Client: The target is a Myb-like domain-containing protein from Pentapetalae: MASMSSHGSGTWTVTQNKAFEKALAVYDQDTPDRWLNVAKAVGGKTAEEVKRHYALLVEDVKFIESGQVPFPYRTSGGGNQG

The starting antibody Fv is: VH: QVQLQESGPGLVKPSETLSLTCTVSGFISQFRTYHWVRQAPGKGLEWLGVINGRGKYNYNTPFTSRLTISVDTSKNQFSLKLSSVTAADTAVYYCARMHNRALDHWGQGTLVTVSS VL: EIVLTQSPDFQSVTPKEKVTITCRASQSVGSLLHWYQQKPDQSPKLLIKHVSTLMSGIPSRFSGSGSGTDFTLTINSLEAEDAATYYCQQSNRAPLTFGQGTKLEIK

Here is the predicted structure of the unmutated complex.
Amino acid sequence: MASMSSHGSGTWTVTQNKAFEKALAVYDQDTPDRWLNVAKAVGGKTAEEVKRHYALLVEDVKFIESGQVPFPYRTSGGGNQG
Amino acid sequence: QVQLQESGPGLVKPSETLSLTCTVSGFISQFRTYHWVRQAPGKGLEWLGVINGRGKYNYNTPFTSRLTISVDTSKNQFSLKLSSVTAADTAVYYCARMHNRALDHWGQGTLVTVSS
Amino acid sequence: EIVLTQSPDFQSVTPKEKVTITCRASQSVGSLLHWYQQKPDQSPKLLIKHVSTLMSGIPSRFSGSGSGTDFTLTINSLEAEDAATYYCQQSNRAPLTFGQGTKLEIK
Repeated sequence: MASMSSHGSGTWTVTQNKAFEKALAVYDQDTPDRWLNVAKAVGGKTAEEVKRHYALLVEDVKFIESGQVPFPYRTSGGGNQG
Repeated sequence: QVQLQESGPGLVKPSETLSLTCTVSGFISQFRTYHWVRQAPGKGLEWLGVINGRGKYNYNTPFTSRLTISVDTSKNQFSLKLSSVTAADTAVYYCARMHNRALDHWGQGTLVTVSS
Repeated sequence: EIVLTQSPDFQSVTPKEKVTITCRASQSVGSLLHWYQQKPDQSPKLLIKHVSTLMSGIPSRFSGSGSGTDFTLTINSLEAEDAATYYCQQSNRAPLTFGQGTKLEIK
């Protein structure tokens, strides 16, 4: 599996990111095959690459959701999950 | 190759509301954060606030009473409104996107002048 | 609020010389310290993220070091196109904050 990362481009195109987000809406449970299925949907990325991509994105979102907010965190549109 | 572009009026009268829109090429991701930063002429960079693609936001403390950031994913846009402006709000306003905790893409900036 | 203080505010530099810019944080930011370059009438450009990771396309003469509260941006052989204002920025804690900037000019 270590050599699998050498086949990915390292960069993410707009098309790959759109496919990634769409796949996350479909494969929304943390099953053992989640990242393999997301990688298949994205194309040109390994399961490890898509899992890492997700982890980095989640960390950026957690930054704004941290306990550093001076007042209760607010949602536009009444808390609808998008 | 995401690109961001600010748009909106370049002149706003004191006490009125400054309103800007940032258009994001491609799409606005529910898993990314989108930021507003400004720079008064000859001065440094000041972070105003952030919104994610799901509409959750956080504002820099001095602006909490005057600032509204919103997102419209169907238009690939997020917006800034700053109410009750004064000359101190004259600045170049930038929109930016975060990746891996750094602001990796910036718009070109738009100058907003607050003047009678 | 984490205050970032850069030094120097301004430096006039001869090409090919080594330039060192420092950034001191009022409290630890770990490795969540980034450097931006801003040329006149342009938007800021991310040079280095996480203290020392050069962004794609950034010349190897740029490097970053430090941890915690004390950070350094180094330009090992200054080129004419490096004349710009440089900002450090932390993302360890909201609000995001920037240093006041260091302006480099070419002699």

Consultant: All structures and binding effects discussed here are inferred by computation, not measured.

Client: Numbering each chain sequentially, what does VH Q30I do?

Consultant: VH Gln30, in CDR-H1, hydrogen-bonds through its backbone to target Glu21. The variant is expected to bind about as well as the start, which remains the template, the design to build on and compare against. Ile30 keeps the bond and also rests against Glu21 in a shifted pose. A backbone bond needs no particular side chain, which may explain the tolerance.

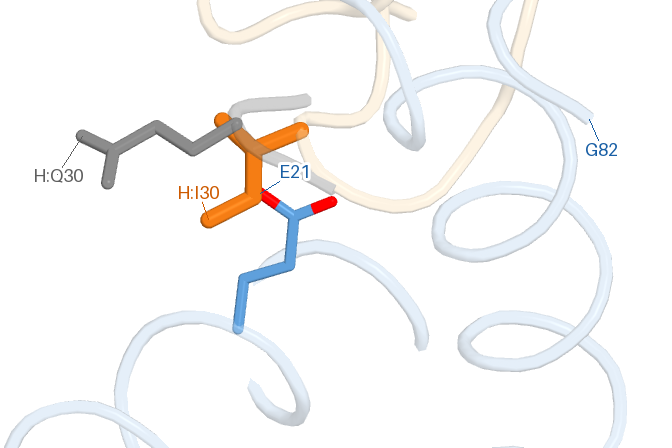
VH Q30I near target Glu21 and Gly82, with the old side chain gray, the new one orange and target residues blue. Only one of the repeated predictions is pictured each time, with dashes for its possible hydrogen bonds; the text goes by what most predictions agree on, which may be fewer bonds.

Client: What about VH R101E?

Consultant: VH Arg101, in CDR-H3, lies against target Phe63 and makes a backbone hydrogen bond to target Asp60. This swap is expected to give a weaker binder. The variant cannot be placed reliably, but a negative charge probably sits poorly beside the target's acidic Glu59 and Asp60.

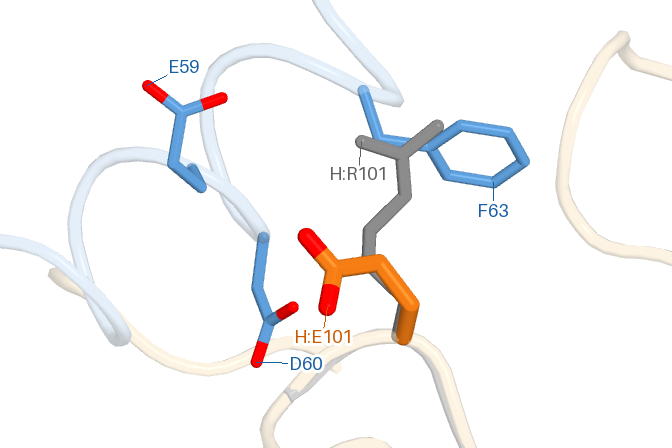
VH R101E overlaid on the template's pose, with target Glu59, Asp60 and Phe63.

Client: And VH S29N?

Consultant: VH Ser29, in CDR-H1, only grazes target Glu21. A weaker binder is expected. No dependable pose emerges, and so faint an original contact does little to explain the loss.

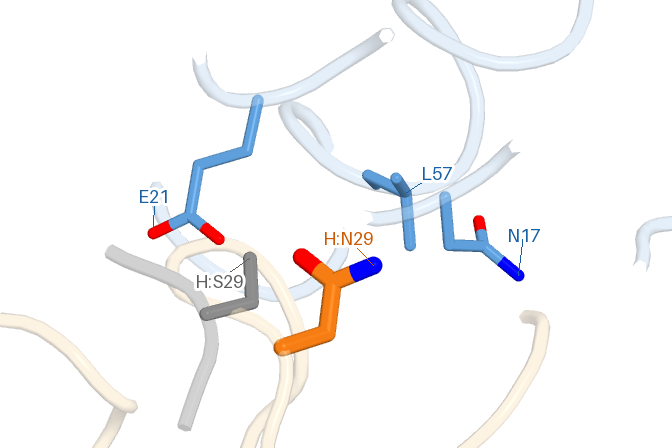
VH S29N with target Asn17, Glu21 and Leu57.

Client: How does VL R93V fare?

Consultant: VL Arg93, in CDR-L3, just brushes target Phe63. Predicted binding is about the same, so the template stays. The pose shifts, but Val93 is equally marginal to Phe63, suggesting that neither side chain contributes much.

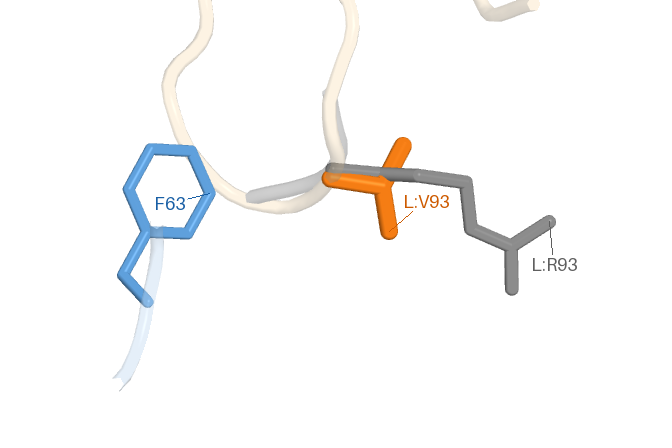
VL R93V near target Phe63, with the template overlaid on the variant's pose.

Client: What happens with VH F31Y?

Consultant: VH Phe31, in CDR-H1, sits against target Glu21, Leu24 and Leu57. The variant is expected to be a stronger binder and becomes the template. Tyr31 meets the same residues in a shifted pose. Its ring plausibly still covers the leucines while its hydroxyl suits a partly polar border, though no new hydrogen bond appears to account for the gain.

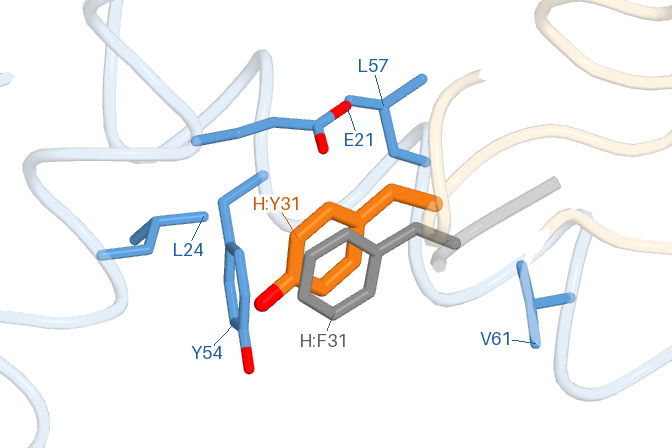
VH F31Y among target Glu21, Leu24, Tyr54, Leu57 and Val61.

Client: What does VH R101M do on that template?

Consultant: VH Arg101 has its backbone bond to target Asp60 and its contact with target Phe63. With methionine, the design is expected to be a weaker binder. Its placement is uncertain. Methionine is long and flexible but neutral, so this acidic stretch may want arginine's positive charge as well as its reach.

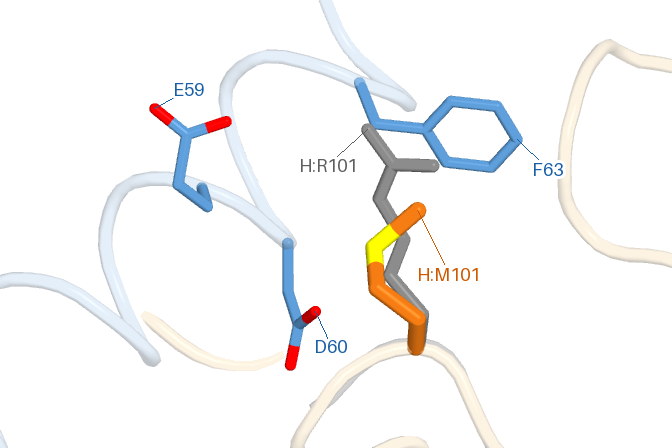
VH R101M overlaid on the template's pose, beside target Glu59, Asp60 and Phe63.

Client: And VH Y31T?

Consultant: VH Tyr31 covers target Glu21, Leu24 and Leu57. This variant is expected to be a much weaker binder. There is no trustworthy pose to inspect, but threonine is probably too short to span the patch that an aromatic ring covers.

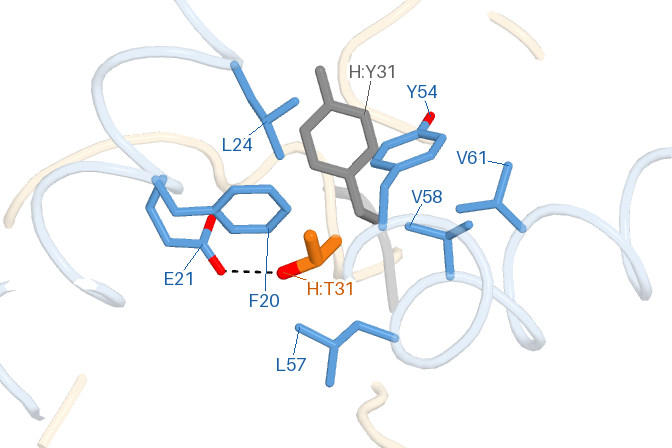
VH Y31T with nearby target residues, including Glu21, Leu24 and Leu57.

Client: What about VH N52T?

Consultant: In the template, VH Asn52 of CDR-H2 hydrogen-bonds to target Glu65. The swap is expected to yield a stronger binder, and it joins F31Y in the template. The pose adjusts, and Thr52 both bonds to Glu65 and nestles against it. Its hydroxyl likely preserves the polar interaction while its branched shape improves the fit.

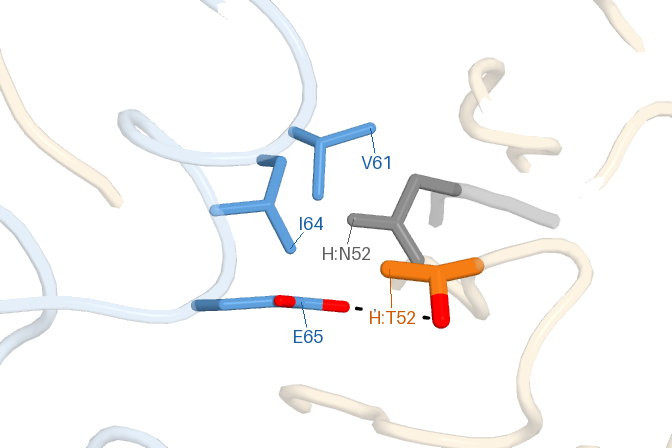
VH N52T with target Val61, Ile64 and Glu65.

Client: How does VL N92W compare?

Consultant: VL Asn92, in CDR-L3, skims target Phe63 and Gln68. A comparable binder is expected, and the swap is not kept. In a shifted pose, Trp92 only grazes Phe63, so its large ring apparently finds little surface to bury.

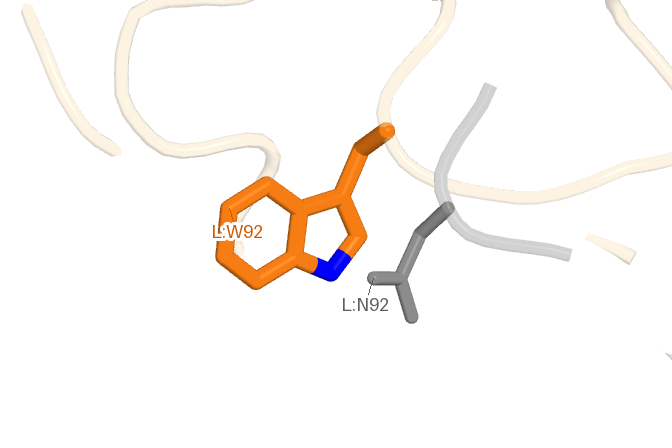
VL N92W, with no target residue close enough to draw.

Client: What comes of VH R101P?

Consultant: VH Arg101 leans on target Phe63, with its backbone bonded to target Asp60. Here a much weaker binder is expected. The pose is unresolved, but proline lacks both the positive charge and the backbone NH that can donate to Asp60. It may also distort the loop.

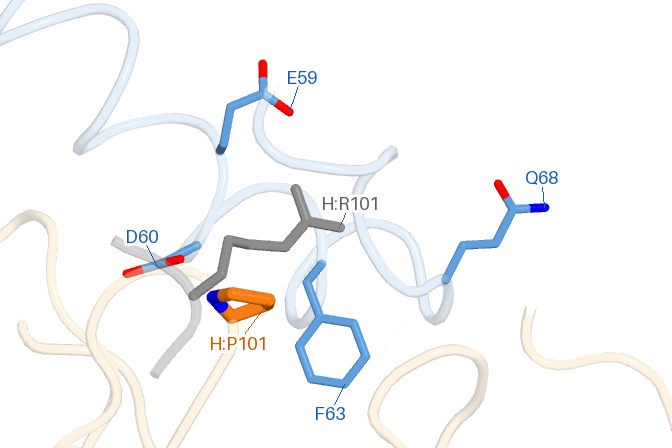
VH R101P with target Glu59, Asp60, Phe63 and Gln68.

Client: And VH Y57W?

Consultant: VH Tyr57, in CDR-H2, has no consistent target contact in this template. The variant is expected to be a similar binder, leaving the template unchanged. Trp57 reaches target Arg74 and Gly78, but they lie in a glycine-rich tail that is probably too mobile to offer much grip.

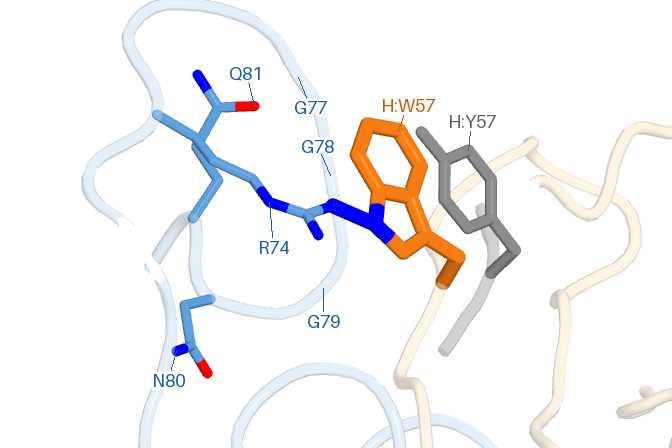
VH Y57W near target Arg74 and the stretch from Gly77 to Gln81.

Client: What does VH R32I do?

Consultant: VH Arg32, in CDR-H1, rests on target Leu57. The isoleucine variant is expected to be a weaker binder. The pose moves and Ile32 merely brushes target Val61. VH Asn58 gains a hydrogen bond to the backbone of target Gly67, which apparently does not make up for losing the longer side chain's reach to Leu57.

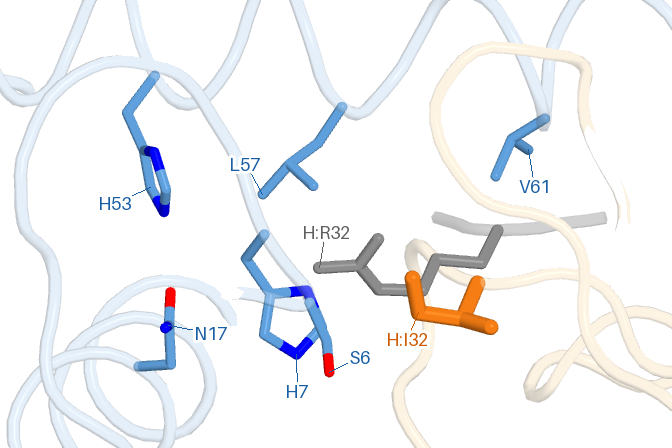
VH R32I with target residues including Asn17, His53, Leu57 and Val61.

Client: What about VH S29N on the current template?

Consultant: VH Ser29 now hydrogen-bonds to target Glu21. In this setting, the variant is expected to be a much weaker binder. It has no reliable pose, but the small serine may fit a spot where asparagine is awkward. Having a bond to lose could explain the larger penalty.

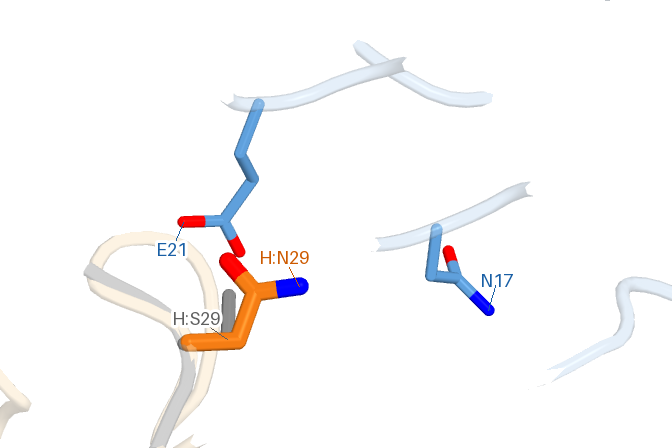
VH S29N overlaid on the template's pose, with target Asn17 and Glu21.

Client: How does VH Y57P fare?

Consultant: VH Tyr57 still lacks a steady partner on the target. This variant is expected to be a stronger binder, so Y57P enters the template. Pro57 accepts a backbone hydrogen bond from target Gln68. VH Asn58 also gains a bond to the backbone of target Ile64, and VH Arg101 forms a salt bridge with target Glu59. Proline may hold CDR-H2 in a suitable shape, something neither aromatic residue would enforce.

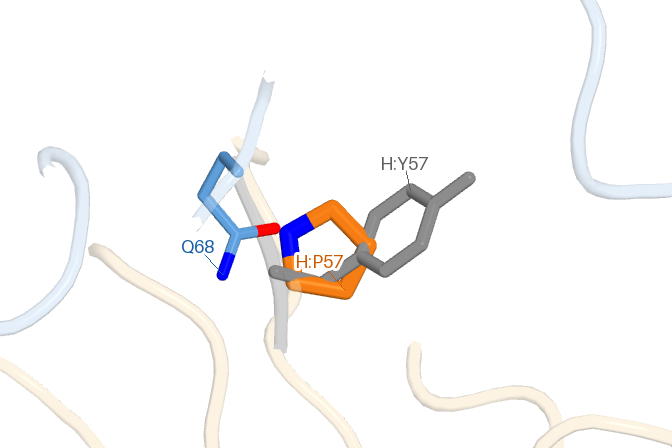
VH Y57P near target Gln68, with the preceding template overlaid on the variant's pose.

Client: And VH G26K?

Consultant: VH Gly26, in CDR-H1, lightly touches target Val14 and Lys18. Lysine is expected to make it a weaker binder. Lys26 settles against Val14, but VH Asn100 loses its contact with target Leu56. The loop may need glycine's flexibility, or the added charge may be unwelcome near Lys18.

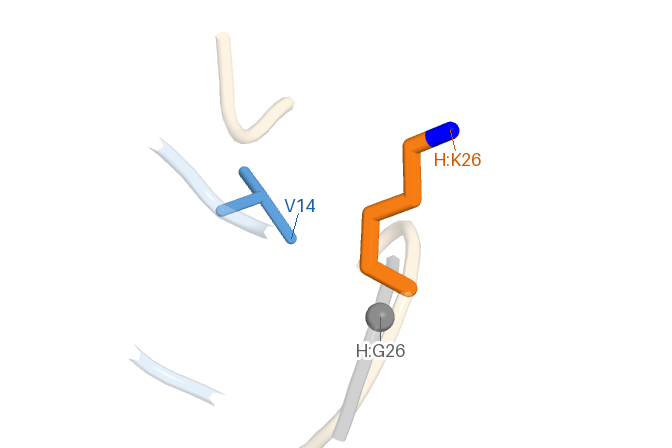
VH G26K beside target Val14.

Client: What happens with VH H99N?

Consultant: VH His99, in CDR-H3, has glancing contacts with target His53, Leu56, Leu57 and Asp60. Expected binding is essentially unchanged, and the template stands. Asn99 skims only Asp60. VH Arg32 loses a hydrogen bond to target Asn17, and VL Ser91 loses contact with target Phe63. The contacts do not explain why those losses cost so little.

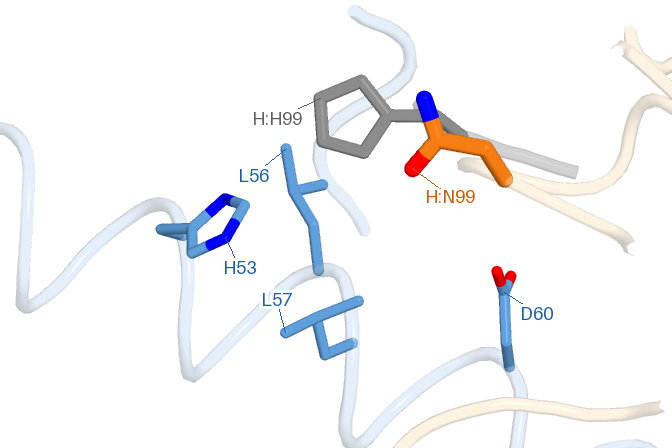
VH H99N with target His53, Leu56, Leu57 and Asp60.

Client: What about VH Y31A?

Consultant: VH Tyr31 lies across target Glu21, Leu24 and Leu57. The variant is expected to be a much weaker binder. Ala31 retains only Leu57. VH Thr33 picks up target Asp60, and VH Thr52 and Arg54 meet target Val61. However, VH Arg32, Asn100 and Arg101 lose their links to target Asn17, Leu56 and Glu59, respectively. Together with the threonine result, this suggests that the ring anchors the wider interface.

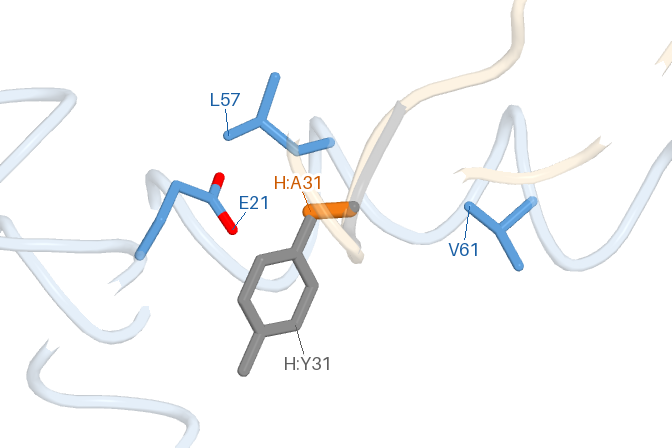
VH Y31A near target Glu21, Leu57 and Val61, with the template overlaid on the variant's pose.

Client: Which design comes out best overall?

Consultant: The template carrying VH F31Y, N52T and Y57P. It is expected to be a much stronger binder than the start, with moderate confidence in its modelled interface.

Its sequence is: VH: QVQLQESGPGLVKPSETLSLTCTVSGFISQYRTYHWVRQAPGKGLEWLGVITGRGKPNYNTPFTSRLTISVDTSKNQFSLKLSSVTAADTAVYYCARMHNRALDHWGQGTLVTVSS VL: EIVLTQSPDFQSVTPKEKVTITCRASQSVGSLLHWYQQKPDQSPKLLIKHVSTLMSGIPSRFSGSGSGTDFTLTINSLEAEDAATYYCQQSNRAPLTFGQGTKLEIK

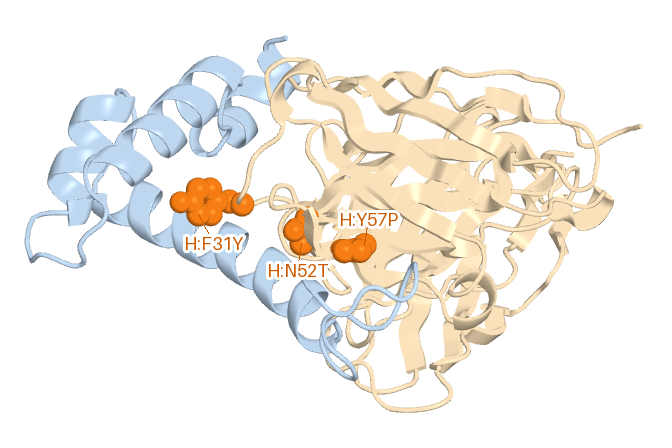
The whole final complex, with the target pale blue, the binder pale orange and side chains that differ from the start as orange spheres.

Client: So what does this target want from a binder?

Consultant: The predictions favor covering the hydrophobic patches on its helices while pairing with the acidic residues around them, mostly through VH. In CDR-H1, that means an aromatic ring at VH 31, preferably tyrosine, over target Leu24 and Leu57. Beside it, small VH Ser29 bonds to target Glu21, and long VH Arg32 reaches target Asn17 and Leu57.

In CDR-H2, they favor compact, hydrogen-bonding VH Thr52 at target Glu65 and rigid VH Pro57 near target Gln68. In CDR-H3, VH Arg101 offers a positive charge to target Glu59, a backbone NH to Asp60 and packing to Phe63. VH Phe27, Val50 and Met98 and VL Leu96 add modelled packing, though no variant tests them.

The predictions argue against shrinking VH 31, replacing either of those arginines, or putting asparagine at VH 29 or lysine at VH 26. Extra hydrophobic surface at the margins, whether at VL 92, VL 93 or against the target's tail, brings no expected gain.